Designing a minibinder for Schistosoma heat shock protein beta-11

This site on Schistosoma heat shock protein beta-11 is built mostly from loops, where aromatic and aliphatic side chains lie among polar and charged groups. A binder must cover the greasy surfaces without stranding the polar ones.

Target sequence: MDCVSGSDGCFVSFATSWGKSHPPENVLDKRKGSFWITTGLFPQMLVISLDQPRKVSQIKIVTSRVKALCVETSSHTEPDNFTLKFEKTLPHSDGQLQITELPINDTHLHHVRLKILSGYNHFVAVYKVLFDGK

Starting binder, 91 residues: MGKIKRVVEFSALFIDPENVVIGRLFEDEDGKRYIESEVLRIDDVEENKEEIKEAMKKFVKKYGFSEKLVDEALEENSNWSDIRMSDYKLN

Backbone model:
């Protein structure tokens, strides 16, 4: 099975805020309308780990009201030694989703860290983090 | 989380075309800040403006503030897409 299509074989290994109604695990589930809503001040972080290192060509990230976004990756067994892959101020899309598609072309991806450094409001939402192994 | 010292901001805003987040940014007695929120799923803003208004009033009232603050904020924000009230209006 190519277990890096969508979010199969992935889990949230760390998040800086967690609420019962909209927890960070929602970014990996199959429901299109679910999301993680942040409940603390910036910076907010989310680490997604693959069950084993895999080839990943692209990561798709769907958010709302995120301003400064960093995406980092690691090939280590532990979620450490992250390398910066993307850093950008996302455009304000008042009431519309923000879609970030990252061509990362990594043959040994183990962990992805999303760092939300600021937002267009004091809370932001992350809807999905999807991986493409092709 | 400690005892709530003050409410810094109450807001209502769309995070996508189908969801309004009604939120309270507050500060506890240790100076830490937190967000409490309620999510409303909405099919159409224009057809559901009264429902949004009532949800905002329930949220504000839940935390001990006057429902009139919602009426005043909505009069000041014609598109209803990003409503904010400072803590001086809430306290």
């Amino acid at each position: 099975m190519d277990c890096v299509s969508g979010s199969d074989g992935c889990f949230v290994s760390f998040a800086t805020s967690w609420g019962k109604s909209h927890p960070p695990e929602n970014v990996l589930d199959k429901r299109k309308g679910s999301f993680w809503i942040t409940t603390g001040l910036f910076p907010q972080m989310l680490v997604i780990s693959l069950d084993q290192p895999r080839k990943v060509s692209q990561i798709k990230i769907v958010t709302s009201r995120v301003k400064a976004l960093c995406v980092e990756t690691s090939s280590h067994t532990e979620p450490d030694n992250f390398t910066l892959k993307f850093e950008k101020t996302l455009p304000h899309s008042d009431g519309q989703l923000q879609i970030t598609e990252l061509p990362i072309n990594d043959t040994h991806l183990h962990h992805v860290r999303l760092k939300i450094l600021s937002g267009y409001n004091h809370f932001v939402a992350v809807y999905k983090v999807l991986f493409d192994g092709k | 989380m400690g005892k709530i010292k003050r409410v810094v901001e109450f807001s209502a805003l769309f995070i996508d075309p189908e969801n309004v987040v009604i939120g309270r940014l507050f500060e506890d007695e240790d100076g830490k800040r937190y967000i409490e929120s309620e999510v409303l799923r909405i099919d159409d803003v224009e057809e559901n403006k009264e429902e949004i208004k009532e949800a905002m009033k329930k949220f504000v009232k839940k935390y001990g503030f006057s429902e009139k603050l919602v009426d005043e904020a909505l009069e000041e924000n014609s598109n209803w897409s990003d409503i904010r009230m400072s803590d001086y209006k809430l306290n």

Every structure and binding outcome here is computed, not measured. Each variant mutates the binder, starting from the best design so far.

Variant 1 changes L to H at position 13, D to R at position 16 and R to S at position 84. The leucine rests against target R65, N121 and F123, the aspartate hydrogen-bonds to target Y127, and the arginine to target Y120 and N121. True or false: this variant is predicted to outperform the starting design.

Result: False, it is predicted to underperform. No reliable binding arrangement emerges, and no single mutation can be blamed.

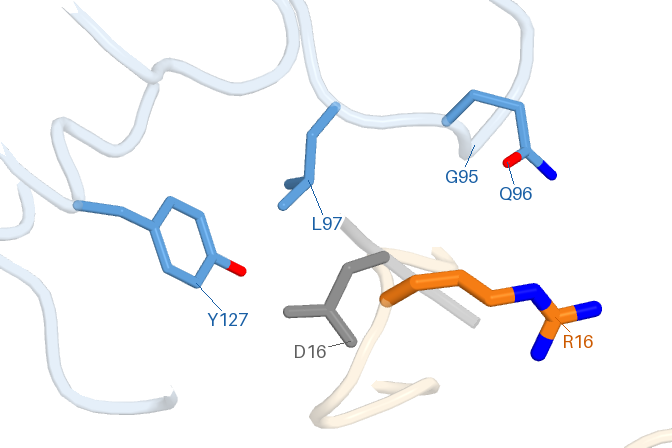
D to R at position 16, with the old side chain gray, the new one orange, and target G95, Q96, L97 and Y127 blue. Throughout, dashed lines are the polar contacts of just the one model drawn; the text counts only contacts that most of the models share.

Variant 2 changes N to L at position 19, where strand 2 grazes target F35. Is predicted binding unaffected?

Result: No, predicted binding drops, and the binder's placement becomes uncertain. The faint original contact does not explain why.

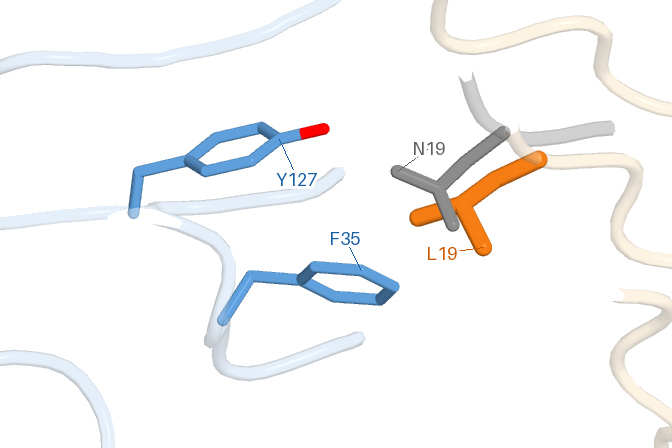
N to L at position 19, with target F35 and Y127.

Variant 3 changes L to D at position 13, where strand 1 meets target R65, N121 and F123. Does this strengthen the modelled grip?

Result: No, the modelled grip weakens, with no dependable complex. Nonpolar packing probably matters more here than a possible charge pair with target R65.

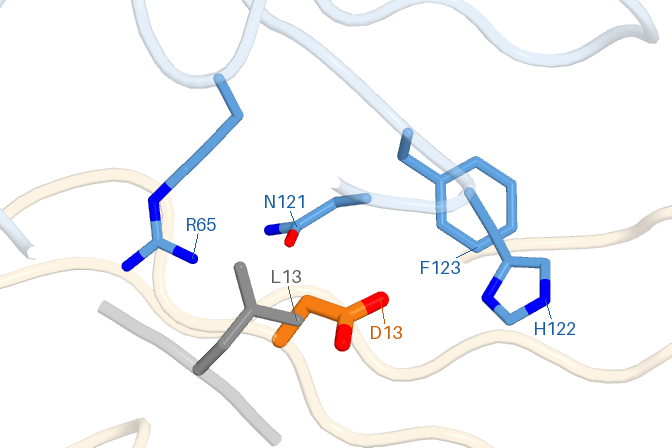
L to D at position 13, with target R65, N121, H122 and F123.

Variant 4 changes F to L at position 10, F to R at position 14 and V to P at position 45. Of these, only F14 steadily engages the target, through a backbone hydrogen bond to R65. True or false: predicted binding suffers.

Result: False; it is predicted to bind about as well, and is not adopted. Binder R14 keeps the bond and reaches target G95, while the other two stay off the interface.

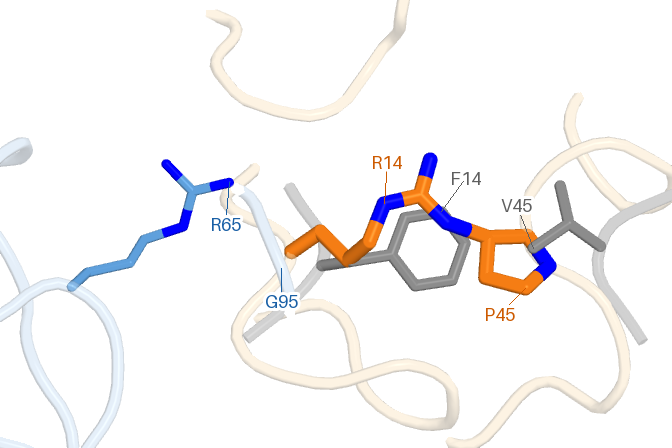
F to R at position 14 and V to P at position 45, with target R65 and G95.

Variant 5 changes R to F at position 84 in strand 4. The arginine hydrogen-bonds to target N121 and the Y120 backbone, but lies near the target's similarly charged R65. Do we lose predicted affinity?

Result: Yes, predicted affinity falls, and docking is unresolved. Losing the hydrogen bonds may cost more than removing the repulsion saves.

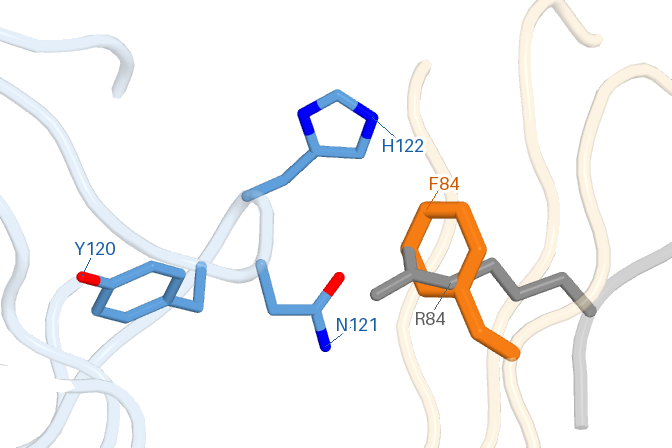
R to F at position 84, with target Y120, N121 and H122.

Variant 6 changes D to M at position 16 in strand 1. The aspartate touches target L97 and hydrogen-bonds to target Y127. True or false: this is expected to beat the best design so far.

Result: False, it is expected to fall short, with no trustworthy placement. Methionine presumably cannot replace the carboxylate as a hydrogen-bond acceptor.

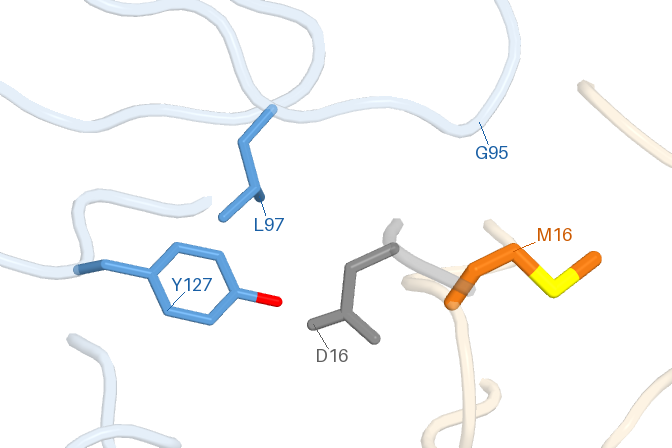
D to M at position 16, with target G95, L97 and Y127.

Variant 7 changes V to F at position 21, where strand 2 presses against target I37 and F123. Does computed binding stay the same?

Result: No, computed binding drops, and no clear complex forms. The ring may be too large for the space valine fills.

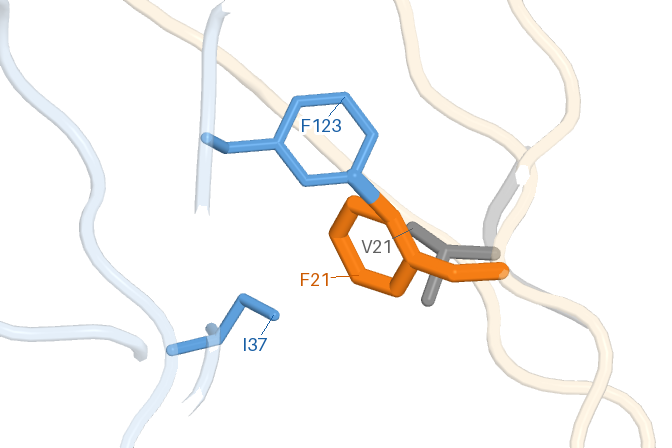
V to F at position 21, with target I37 and F123.

Variant 8 changes F to K at position 14, which ties strand 1 to target R65 through a backbone hydrogen bond. Does the predicted grip tighten?

Result: Yes, predicted binding strengthens, and K14 is carried forward. It keeps the bond and touches target G95, while binder I15 shifts from target F35 to S64 and A125. A flexible, polar side chain may suit this spot, though the G95 contact brings no net gain in variant 4.

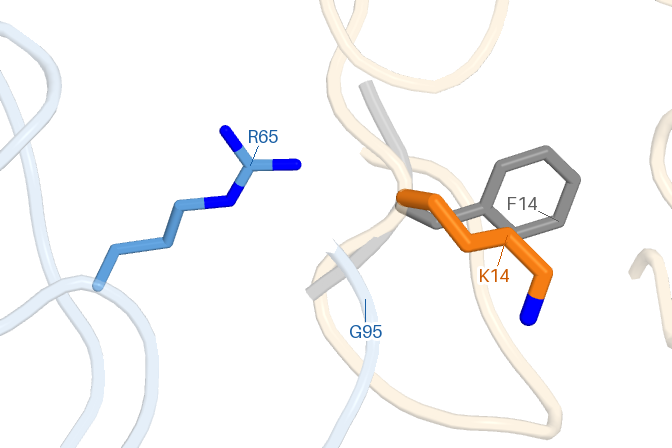
F to K at position 14, with target R65 and G95.

Variant 9 changes L to F at position 13, K to F at position 14 and N to D at position 79. The leucine meets target R65, N121 and F123, the lysine meets target R65 and G95, and the loop asparagine brushes target D94. True or false: the binder is no longer predicted to bind as well.

Result: True, it is predicted to bind far less well, with no settled placement. Crowding, loss of the lysine and repulsion from target D94 could each contribute.

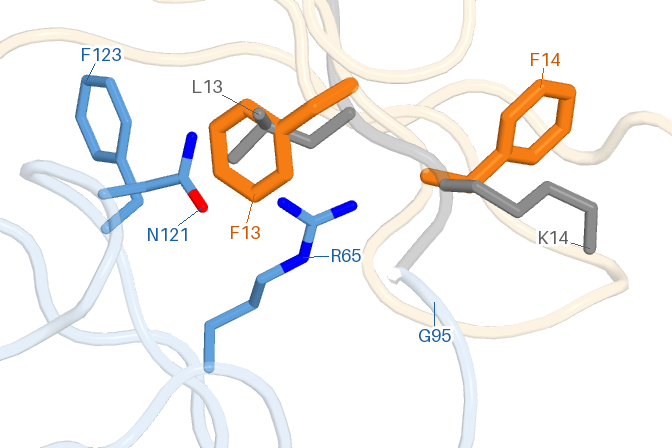
L to F at position 13 and K to F at position 14, with target R65, G95, N121 and F123.

Variant 10 changes K to W at position 14, beside target R65 and G95. Does this cost computed affinity?

Result: Yes, computed affinity falls sharply, and the binder cannot be placed reliably. Lysine outdoes both phenylalanine and tryptophan, suggesting that rigid rings fit poorly here.

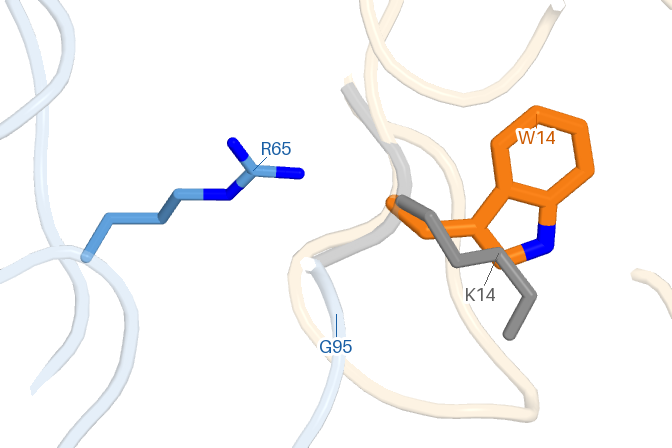
K to W at position 14, with target R65 and G95.

Variant 11 changes S to V at position 37, where strand 3 just reaches target I37. True or false: this is predicted to outperform the best design so far.

Result: True, by a wide predicted margin, and V37 is kept. It nestles against target I37 and F123, and binder I15 and N19 settle onto target F35. Valine likely covers a greasy patch that the small, polar serine leaves open.

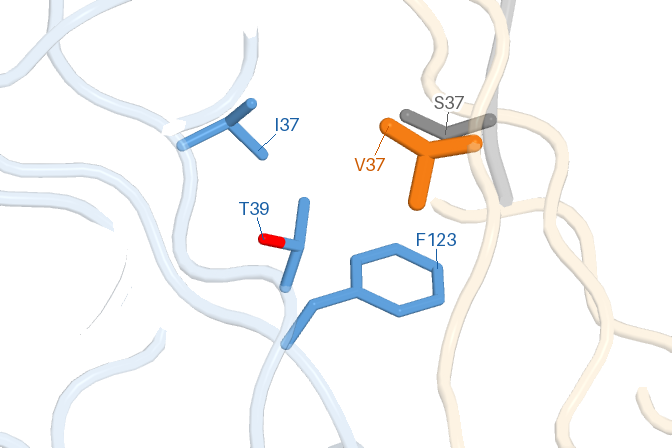
S to V at position 37, with target I37, T39 and F123.

Variant 12 changes E to R at position 9, where strand 1 hydrogen-bonds to target H122. Is modelled binding unaffected?

Result: No, modelled binding drops steeply. Arginine only skims target H122, and binder S81 loses a hydrogen bond to target D94. The histidine seems to prefer an acidic partner.

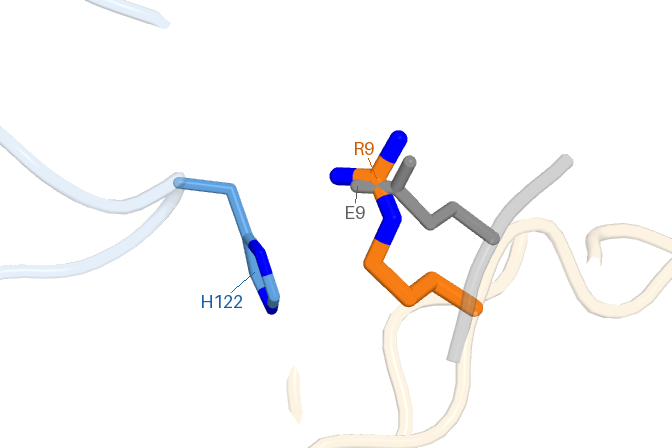
E to R at position 9, with target H122.

Variant 13 changes I to V at position 35, where strand 3 lies against target T39, G40 and H122. Does this strengthen the predicted grip?

Result: No, predicted binding stays roughly level, so isoleucine remains. Valine touches target T39 and F123, and its backbone hydrogen-bonds to that of T39, perhaps offsetting the contacts it gives up.

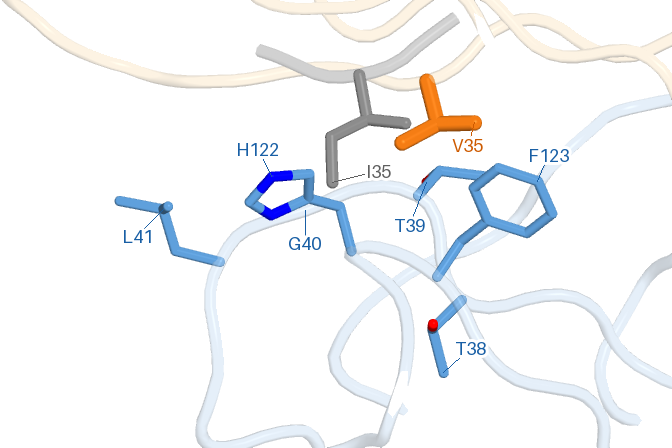
I to V at position 35, with target T38, T39, G40, L41, H122 and F123.

Variant 14 changes L to V at position 13, N to H at position 19 and S to H at position 81. The leucine contacts target R65, N121 and F123, the asparagine touches target F35, and the loop serine hydrogen-bonds to target R65 and D94. True or false: the binder is now expected to bind less well.

Result: False; it is expected to bind better, and all three mutations are kept. Binder V13 and H19 retain the old partners, while H81 also leans on target D94 and hydrogen-bonds to its backbone. That may explain the gain, but none of these mutations is tested alone.

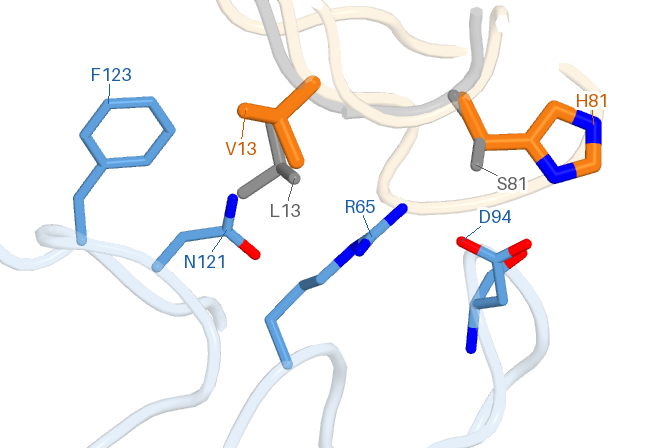
L to V at position 13 and S to H at position 81, with target R65, D94, N121 and F123.

Variant 15 changes I to W at position 35, which now touches target T39, G40, L41 and H122. Do we lose predicted affinity?

Result: Yes, predicted affinity falls greatly. Tryptophan trades target G40 and L41 for F123, and binder L25 and N79 lose their holds on target H122 and D94, respectively. Since valine is tolerated, bulk is the likely problem.

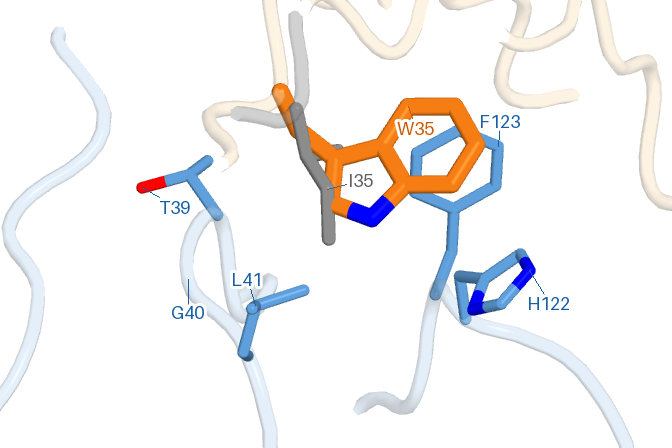
I to W at position 35, with target T39, G40, L41, H122 and F123.

Variant 16 changes P to L at position 17, H to Y at position 19 and V to Y at position 37. The loop proline grazes target G95 and Q96, the histidine rests on target F35, and the valine on target F123. True or false: this is predicted to beat the best design so far.

Result: False, it is predicted to do far worse. Binder L17 still grazes target G95 and Y19 still meets target F35, but binder Y37 leaves target F123 for H22, I37 and T39. Its bulk may disturb strand 3, though the mutations' effects cannot be separated.

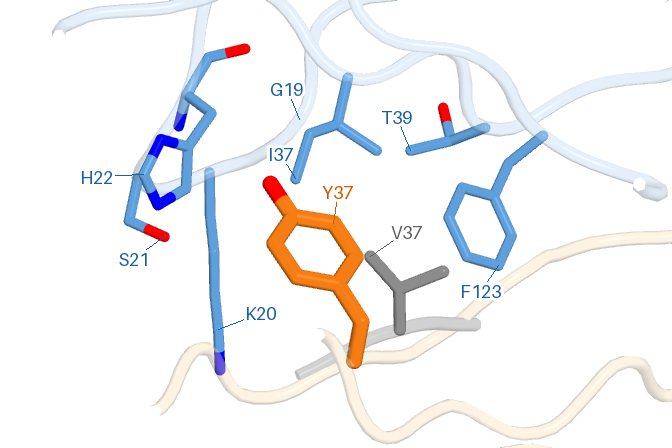
V to Y at position 37, with target residues including H22, I37, T39 and F123.

The best design overall is variant 14, which carries V13, K14, H19, V37 and H81. Its interface is confidently modelled, and it is predicted to bind far better than the start.

Final sequence: MGKIKRVVEFSAVKIDPEHVVIGRLFEDEDGKRYIEVEVLRIDDVEENKEEIKEAMKKFVKKYGFSEKLVDEALEENSNWHDIRMSDYKLN

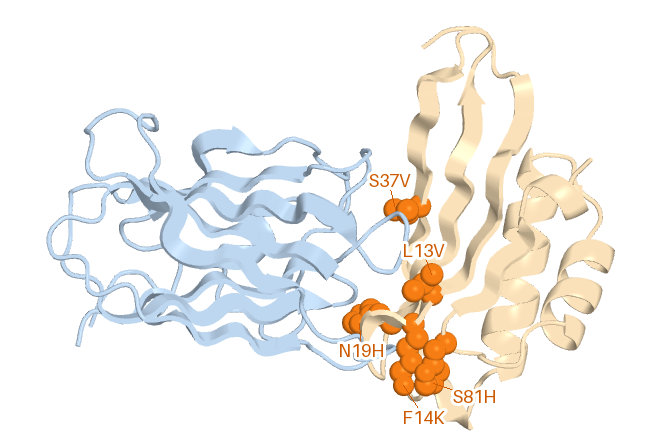
The final complex, with the target pale blue, the binder pale orange and the side chains that differ from the start as orange spheres.

The predictions favor compact aliphatic side chains at binder positions 13, 21, 35 and 37, over and around target F123, with valine at 37 giving the largest gain. Around that core they favor polar partners: binder E9 for target H122, binder D16 for target Y127, binder R84 for the target Y120 backbone, and lysine at 14 beside target G95. Histidines at 19 and 81 are supported only in combination with V13. The predictions argue against large aromatic rings at 14, 21 and 35, and possibly 13 and 37. They also disfavor an acid at 13, leucine at 19, charge reversal at 9, and nonpolar replacements at 16 and 84.